Mutational analysis of a minibinder designed against a eukaryotic peptidylprolyl isomerase

The target was a eukaryotic peptidylprolyl isomerase, or possibly one domain of it: MPKTVLDKIISAIDTLADPLGASRPAIAKCVKETHGELSAALLKKALAQGVTKGKLIQQGQRFSIPGVIIAPAEEVMVQKTVIKPGDSSQCAAEGDEVDVAYKGTLDSDGSQFDRAAHFKFTLGAGDVIKGWDRGVLGMCVGERARLVVPPKLGYGKRGSGSEIPGDSTLIFDITLNRIL

The starting design was a three-helix minibinder of 73 residues: NEEREIYWKRYEKVAEKSLERYKKVKDKKKQLRALKYYRISLVEVIIYKGSATEEDIEKFREAQKLIKEVKKQ

The predicted pose of the binder on its target:
């Protein structure tokens, strides 16, 4: 029995295994690679029908299989690379007041736009760019990490002052000094 | 591997702290914030594990339900 379009979509989502859910372009590419070309119109229709029938869950522009956890589309993840591990008994959570050291550079040319040895903020409060509220979450005291912050989680299309143009990706070297 | 287990166990603890904060605060905005970060931390657990267990899925569904309930208040 040939697979239905919806069966091909479900197989693609399962293969992609994206914890944030699978985008329509990603599903289309995976289906093309494994089952052959599928028109954009048929893909769109089958996705809509899958959601209506309860076979798929749609959240924003991403699709998942019921029972698979996804984050809302607005919660784009920061790339974090740990440079130096910290004390795993003391890790930052939402609502903690934290003290960080950091150096910020533009991804585009490596120019430094900011640095501090001590900067305090309440984690998750929205008092700093979204990339910090996301990237400092789960850092442990003494941990040093590199954060790659896309514009959507930084200063967006507007940028900030003369040193951070619109649509800038920001690179932070950040150390969690203390949880207060 | 062992490194990934260190990280998902870390985010399990971070998630627990966020859930406990939700239970302690009464302000709607603070409750929603705590629940959103509980959900985010659960996603981090799944990312470091590489797949979700049935328990992970249940926790995520509960987080979504609680967020909807608080928004209705």
């Amino acid at each position: 029995m040939p697979k239905t379009v919806l069966d091909k979509i479900i197989s693609a989502i399962d293969t992609l295994a994206d914890p944030l859910g699978a985008s329509r372009p990603a599903i289309a590419k995976c289906v093309k690679e494994t089952h052959g070309e599928l028109s954009a119109a048929l893909l769109k229709k089958a996705l809509a029908q899958g959601v209506t029938k309860g076979k798929l869950i749609q959240q924003g522009q991403r699709f998942s299989i019921p029972g698979v956890i996804i984050a809302p589309a607005e919660e784009v993840m920061v790339q974090k690379t740990v440079i130096k591990p910290g004390d795993s008994s003391q890790c930052a959570a939402e609502g903690d007041e934290v003290d960080v050291a950091y150096k910020g550079t533009l991804d585009s040319d490596g120019s430094q736009f900011d640095r501090a040895a001590h900067f305090k903020f309440t984690l998750g409060a929205g008092d700093v760019i979204k990339g910090w509220d996301r990237g400092v979450l789960g850092m442990c005291v003494g941990e040093r990490a590199r954060l790659v912050v896309p514009p959507k989680l930084g200063y967006g299309k507007r940028g900030s002052g003369s040193e951070i143009p619109g649509d800038s990706t920001l690179i932070f070297d950040i150390t969690l000094n203390r949880i207060l | 591997n062992e490194e990934r287990e260190i990280y998902w166990k870390r985010y399990e603890k971070v998630a627990e702290k966020s859930l406990e904060r939700y239970k302690k605060v009464k302000d709607k905005k603070k409750q929603l914030r705590a629940l959103k970060y509980y959900r985010i931390s659960l996603v981090e657990v799944i990312i470091y594990k590489g797949s979700a267990t049935e328990e992970d899925i249940e926790k995520f569904r509960e987080a979504q339900k609680l967020i909807k309930e608080v928004k209705k208040q």

The site on the target combined nonpolar residues, including Val82, Ala93 and Leu137, with the acidic Glu75, Glu94 and Asp96 and the basic Lys80 and Arg134. The binder's first two helices covered this surface, while its third reached a target loop at Ile69 and Ile70. All structures and binding effects described here were computed, and none was measured experimentally. Each variant was built from and compared with the template, the best design up to that point.

The first variant combined p.Arg21Asn in helix 1 with p.Ala34His in helix 2, and it ranked lower than the starting design. Arg21 had rested against target Glu94 and Gly95 and formed a salt bridge with the glutamate, whereas asparagine only hydrogen-bonded to the Glu94 backbone. His34 gained a hydrogen bond to the same glutamate, but binder Arg33 lost its packing on target Glu94 and Gly124. The new bonds apparently did not repay these losses.

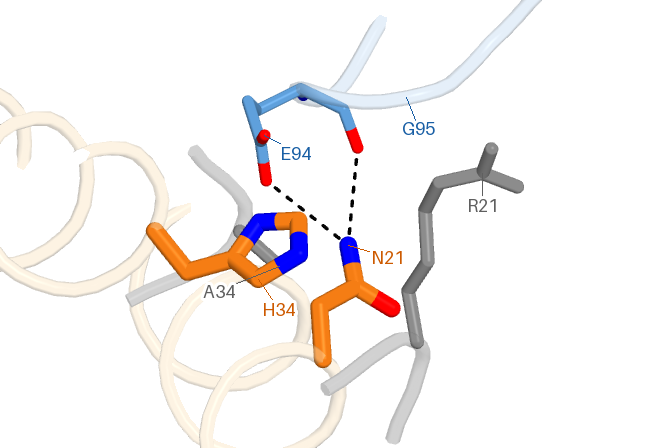
Mutations p.Arg21Asn and p.Ala34His beside target Glu94 and Gly95, with old side chains in gray, new ones in orange and target residues in blue. These views use one predicted model apiece and draw its polar contacts as dashes; the discussion ignores those that don't recur across predictions.

Together, p.Arg33Thr and p.Ala34Lys in helix 2 were predicted to boost binding. Threonine kept contact with target Glu94 but gave up the arginine's salt bridge and its reach to target Gly124 and Ala125. Lys34 now paired with Glu94, which alanine had only grazed. Binder Arg21 lost its own bridge to that glutamate, and binder Ile47 met target Leu20. Position 34 may have been the better place for a positive charge, although neither mutation was tested alone. This variant became the template.

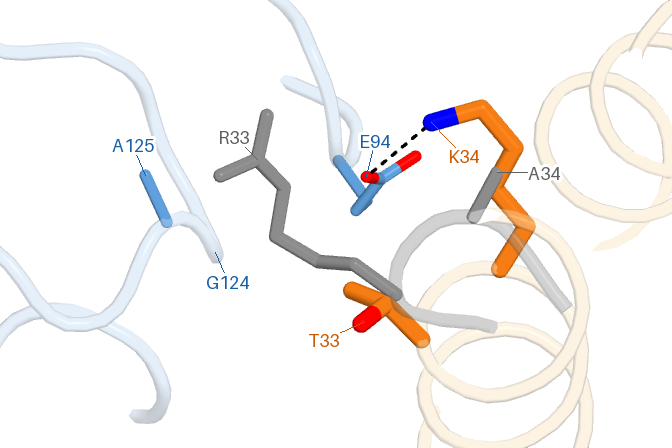
Mutations p.Arg33Thr and p.Ala34Lys with target Glu94, Gly124 and Ala125.

The p.Arg21Met variant underperformed in silico. In the new template, Arg21 hydrogen-bonded to the backbone of target Glu94 and formed a salt bridge with target Asp96. Uncharged methionine found no lasting contact, and a new bridge from binder Lys17 to Asp96 seemed insufficient compensation.

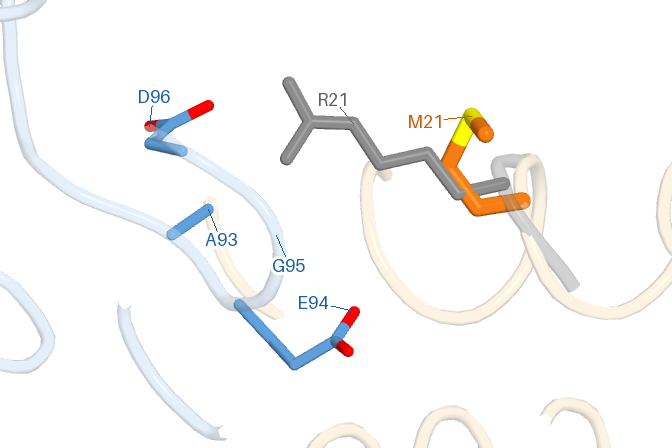
Mutation p.Arg21Met beside target Ala93, Glu94, Gly95 and Asp96.

Combining p.Lys36Leu with p.Tyr37Thr in helix 2 gave a much poorer predicted binder. Lys36 had only brushed target Glu75, but the Tyr37 ring had spanned target Glu94, Gly124, Asp133 and Leu137. The variant could not be placed reliably on the target. Loss of the ring was the likelier cause, since threonine is too small to cover that area.

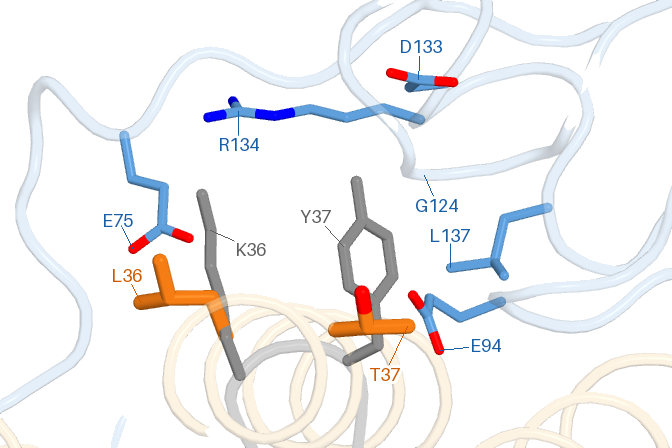
Mutations p.Tyr37Thr and p.Lys36Leu with target Glu75, Glu94, Gly124, Asp133, Arg134 and Leu137.

A variant carrying p.Arg21Tyr and p.Arg39His was far less likely to bind, by the model. Arg39 in helix 2 had lain against target Pro72 and paired with target Glu75, as Arg21 had with target Asp96. No dependable binding geometry emerged, plausibly because two largely neutral rings could not sustain these salt bridges.

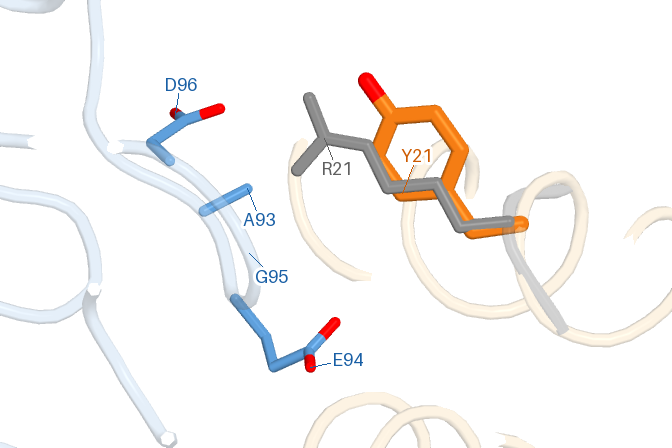
Mutation p.Arg21Tyr, overlaid on the template's pose, near target Ala93 to Asp96.

On its own, p.Arg21Asn ranked far below the template. Asparagine preserved the hydrogen bond to the target Glu94 backbone but not the bridge to target Asp96. Binder Thr33, Tyr37 and Arg39 also lost their packing on target Glu94, Asp133 and Pro72, respectively. Loss of charge could account for both single mutations at position 21, although the bond that asparagine retained left its larger penalty only partly explained.

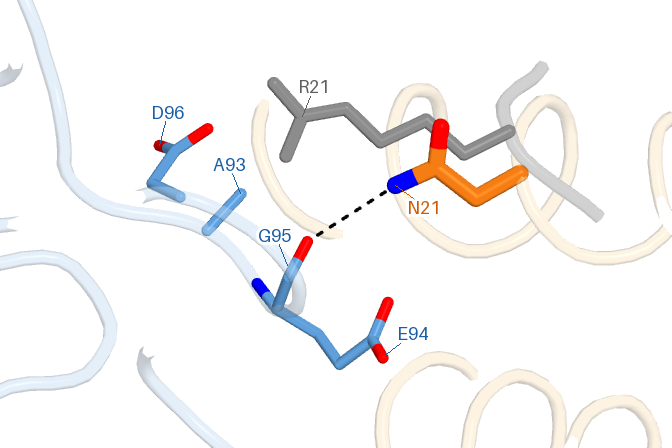
Mutation p.Arg21Asn with target Ala93, Glu94, Gly95 and Asp96.

In helix 3, p.Lys68Arg left predicted binding essentially unchanged. Lysine had scarcely reached target Ile69, and arginine made no persistent contact, so little appeared to be at stake. The template was retained.

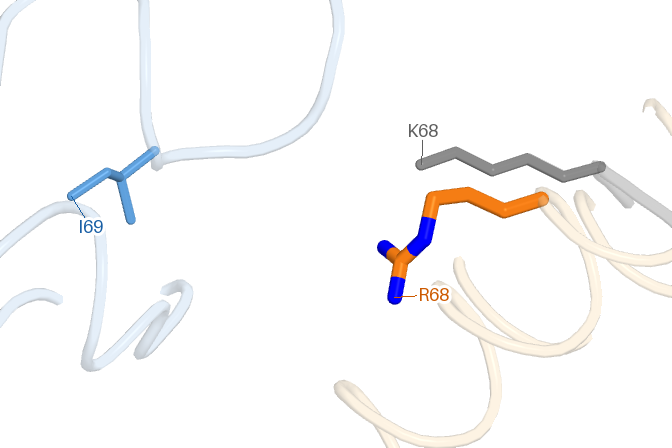
Mutation p.Lys68Arg near target Ile69.

The helix 1 pair p.Tyr7Asp and p.Ser18Arg was predicted to diminish binding sharply. Tyr7 had covered target Val82, while Ser18 had made only glancing contact with target Glu94. The modelled complex was too uncertain to assign new contacts. A carboxylate would be a poor partner for valine, but the bulky arginine could also have contributed.

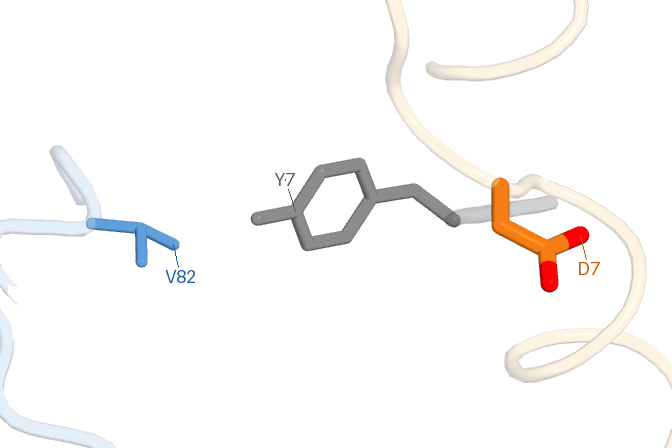
Mutation p.Tyr7Asp, superimposed on the template's pose, beside target Val82.

With p.Arg21Leu and p.Ile40Glu, the design greatly underperformed in silico. Ile40 in helix 2 had nestled against target Glu75, Arg134 and Leu137. No trustworthy pose was obtained, but glutamate would have brought negative charge close to both an acid and a leucine, and Leu21 could not have reproduced the arginine's polar bonds.

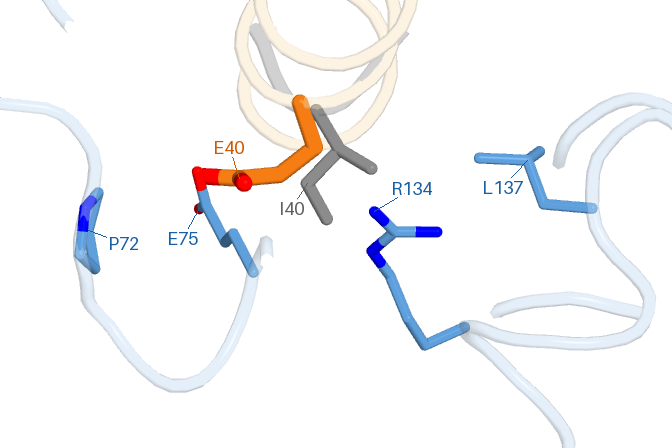
Mutation p.Ile40Glu, overlaid on the template's pose, with target Pro72, Glu75, Arg134 and Leu137.

The helix 1 mutation p.Arg10Ile outperformed the template in silico. Arginine had contacted target Cys91, Gly138 and Cys140, with a hydrogen bond to the Gly138 backbone and a salt bridge to target Glu143. Isoleucine surrendered both polar bonds but kept the packing and extended it to target Ser88. This largely uncharged patch seemed to suit a compact hydrophobic side chain, which costs less to remove from water. The mutation was carried forward.

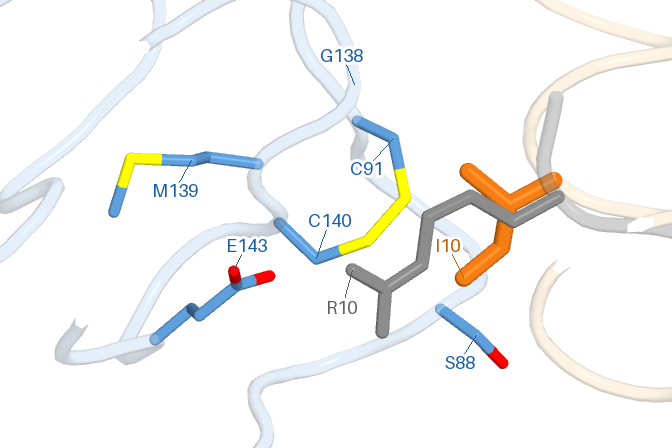
Mutation p.Arg10Ile among target Ser88, Cys91, Gly138, Met139, Cys140 and Glu143.

Introducing p.Val14Met and p.Thr33Lys produced a far poorer predicted binder. Val14 in helix 1 had touched target Ala93 and Leu137, whereas methionine kept only Ala93. Lys33 stayed against target Glu94 and added a hydrogen bond to the target Gly124 backbone. However, binder Ile10 parted from target Gly138 and Cys140, and binder Arg21 lost its salt bridge, suggesting that the longer methionine had displaced helix 1.

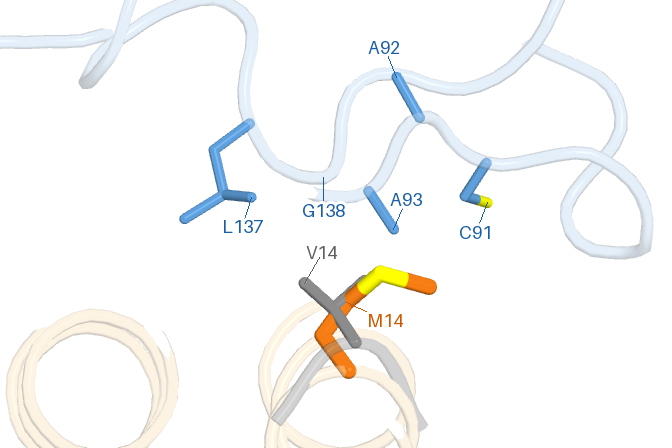
Mutation p.Val14Met with target Cys91, Ala92, Ala93, Leu137 and Gly138.

The variant with p.Ile10Ala and p.Val14Phe ranked much lower than the template. Its position on the target remained unresolved. Alanine probably left the patch around target Cys91 and Cys140 underfilled, while phenylalanine may have crowded the space that valine had occupied beside target Ala93 and Leu137.

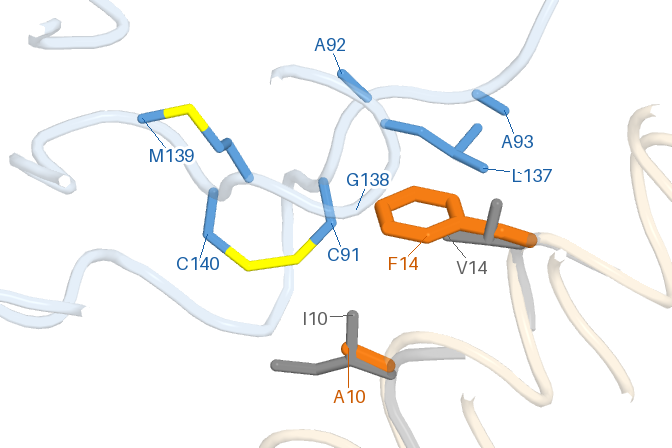
Mutations p.Val14Phe and p.Ile10Ala, laid onto the template's pose, near target Cys91 to Ala93 and Leu137 to Cys140.

By the model, p.Ile40Lys made the design much less likely to bind. Lysine still lay against target Arg134 and Leu137 but no longer against target Glu75. Binder Tyr11 lost its hydrogen bond to target Lys80, and binder Arg39 left target Pro72 and Glu75. Since variants with either charge at position 40 fared badly, a nonpolar residue appeared to be preferred.

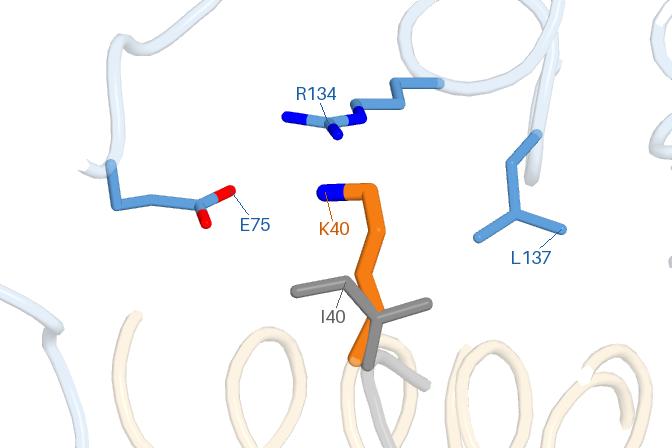
Mutation p.Ile40Lys beside target Glu75, Arg134 and Leu137.

Shortening two helix 2 side chains through p.Val43Ala and p.Glu44Asp left the ranking about level. Val43 had only skimmed target Leu20, Ala71 and Val76, and alanine still skimmed Leu20. Aspartate lost the glutamate's packing on target Arg134 but kept the salt bridge, which may explain the tolerance even though binder Phe60 slipped from target Ile69. Neither mutation was adopted.

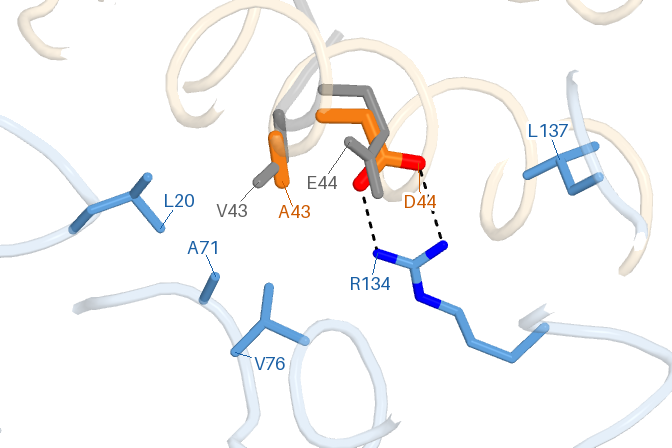
Mutations p.Glu44Asp and p.Val43Ala with target Leu20, Ala71, Val76, Arg134 and Leu137.

Pairing p.Tyr11Thr with p.Lys36Arg was predicted to diminish binding greatly. Tyr11 in helix 1 had covered target Leu137 and Gly138 while hydrogen-bonding to target Lys80 and the Leu137 backbone. Neither new residue held a stable contact. Binder Ile10, Arg39 and Glu44 each lost some packing, although Glu44 picked up target Met77. Because Lys36 had been peripheral, removal of the tyrosine was the more probable cause.

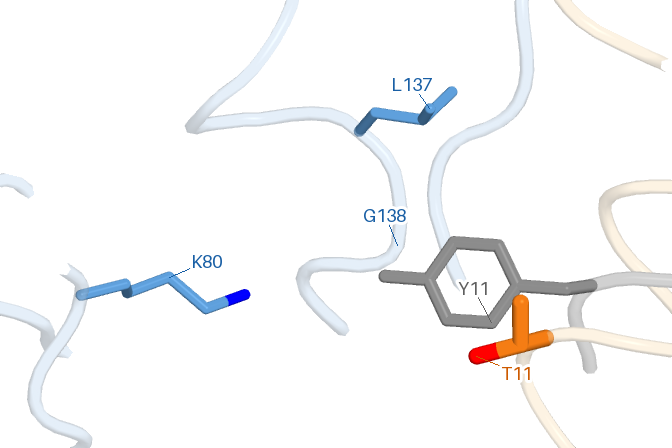
Mutation p.Tyr11Thr near target Lys80, Leu137 and Gly138.

The best design carried p.Arg10Ile, p.Arg33Thr and p.Ala34Lys, had a confidently predicted interface and ranked far higher than the starting design: NEEREIYWKIYEKVAEKSLERYKKVKDKKKQLTKLKYYRISLVEVIIYKGSATEEDIEKFREAQKLIKEVKKQ

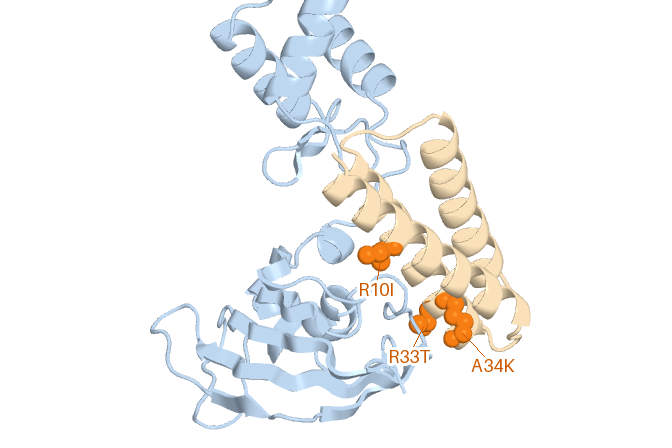
The whole final complex, with the target in pale blue, the binder in pale orange and side chains that differ from the start as orange spheres.

Overall, the predictions favored close packing on and around target Leu137. The binder supplied this through branched nonpolar residues (Ile10, Val14 and Ile40) and aromatic rings (Tyr7, Tyr11 and Tyr37), although the evidence for Val14 and the tyrosines came only from double mutations. Around this core they favored complementary charges, with binder Arg21, Lys34 and Arg39 facing target Asp96, Glu94 and Glu75, respectively, and either acid at binder position 44 facing target Arg134. Binder Phe60 and Gln64 engaged the target loop around Ile69 but were never varied, while the changes tried at binder positions 43 and 68 mattered little. The predictions argued against placing a charge at position 40, neutralizing position 21, enlarging position 14 or exchanging the interface tyrosines for small polar residues.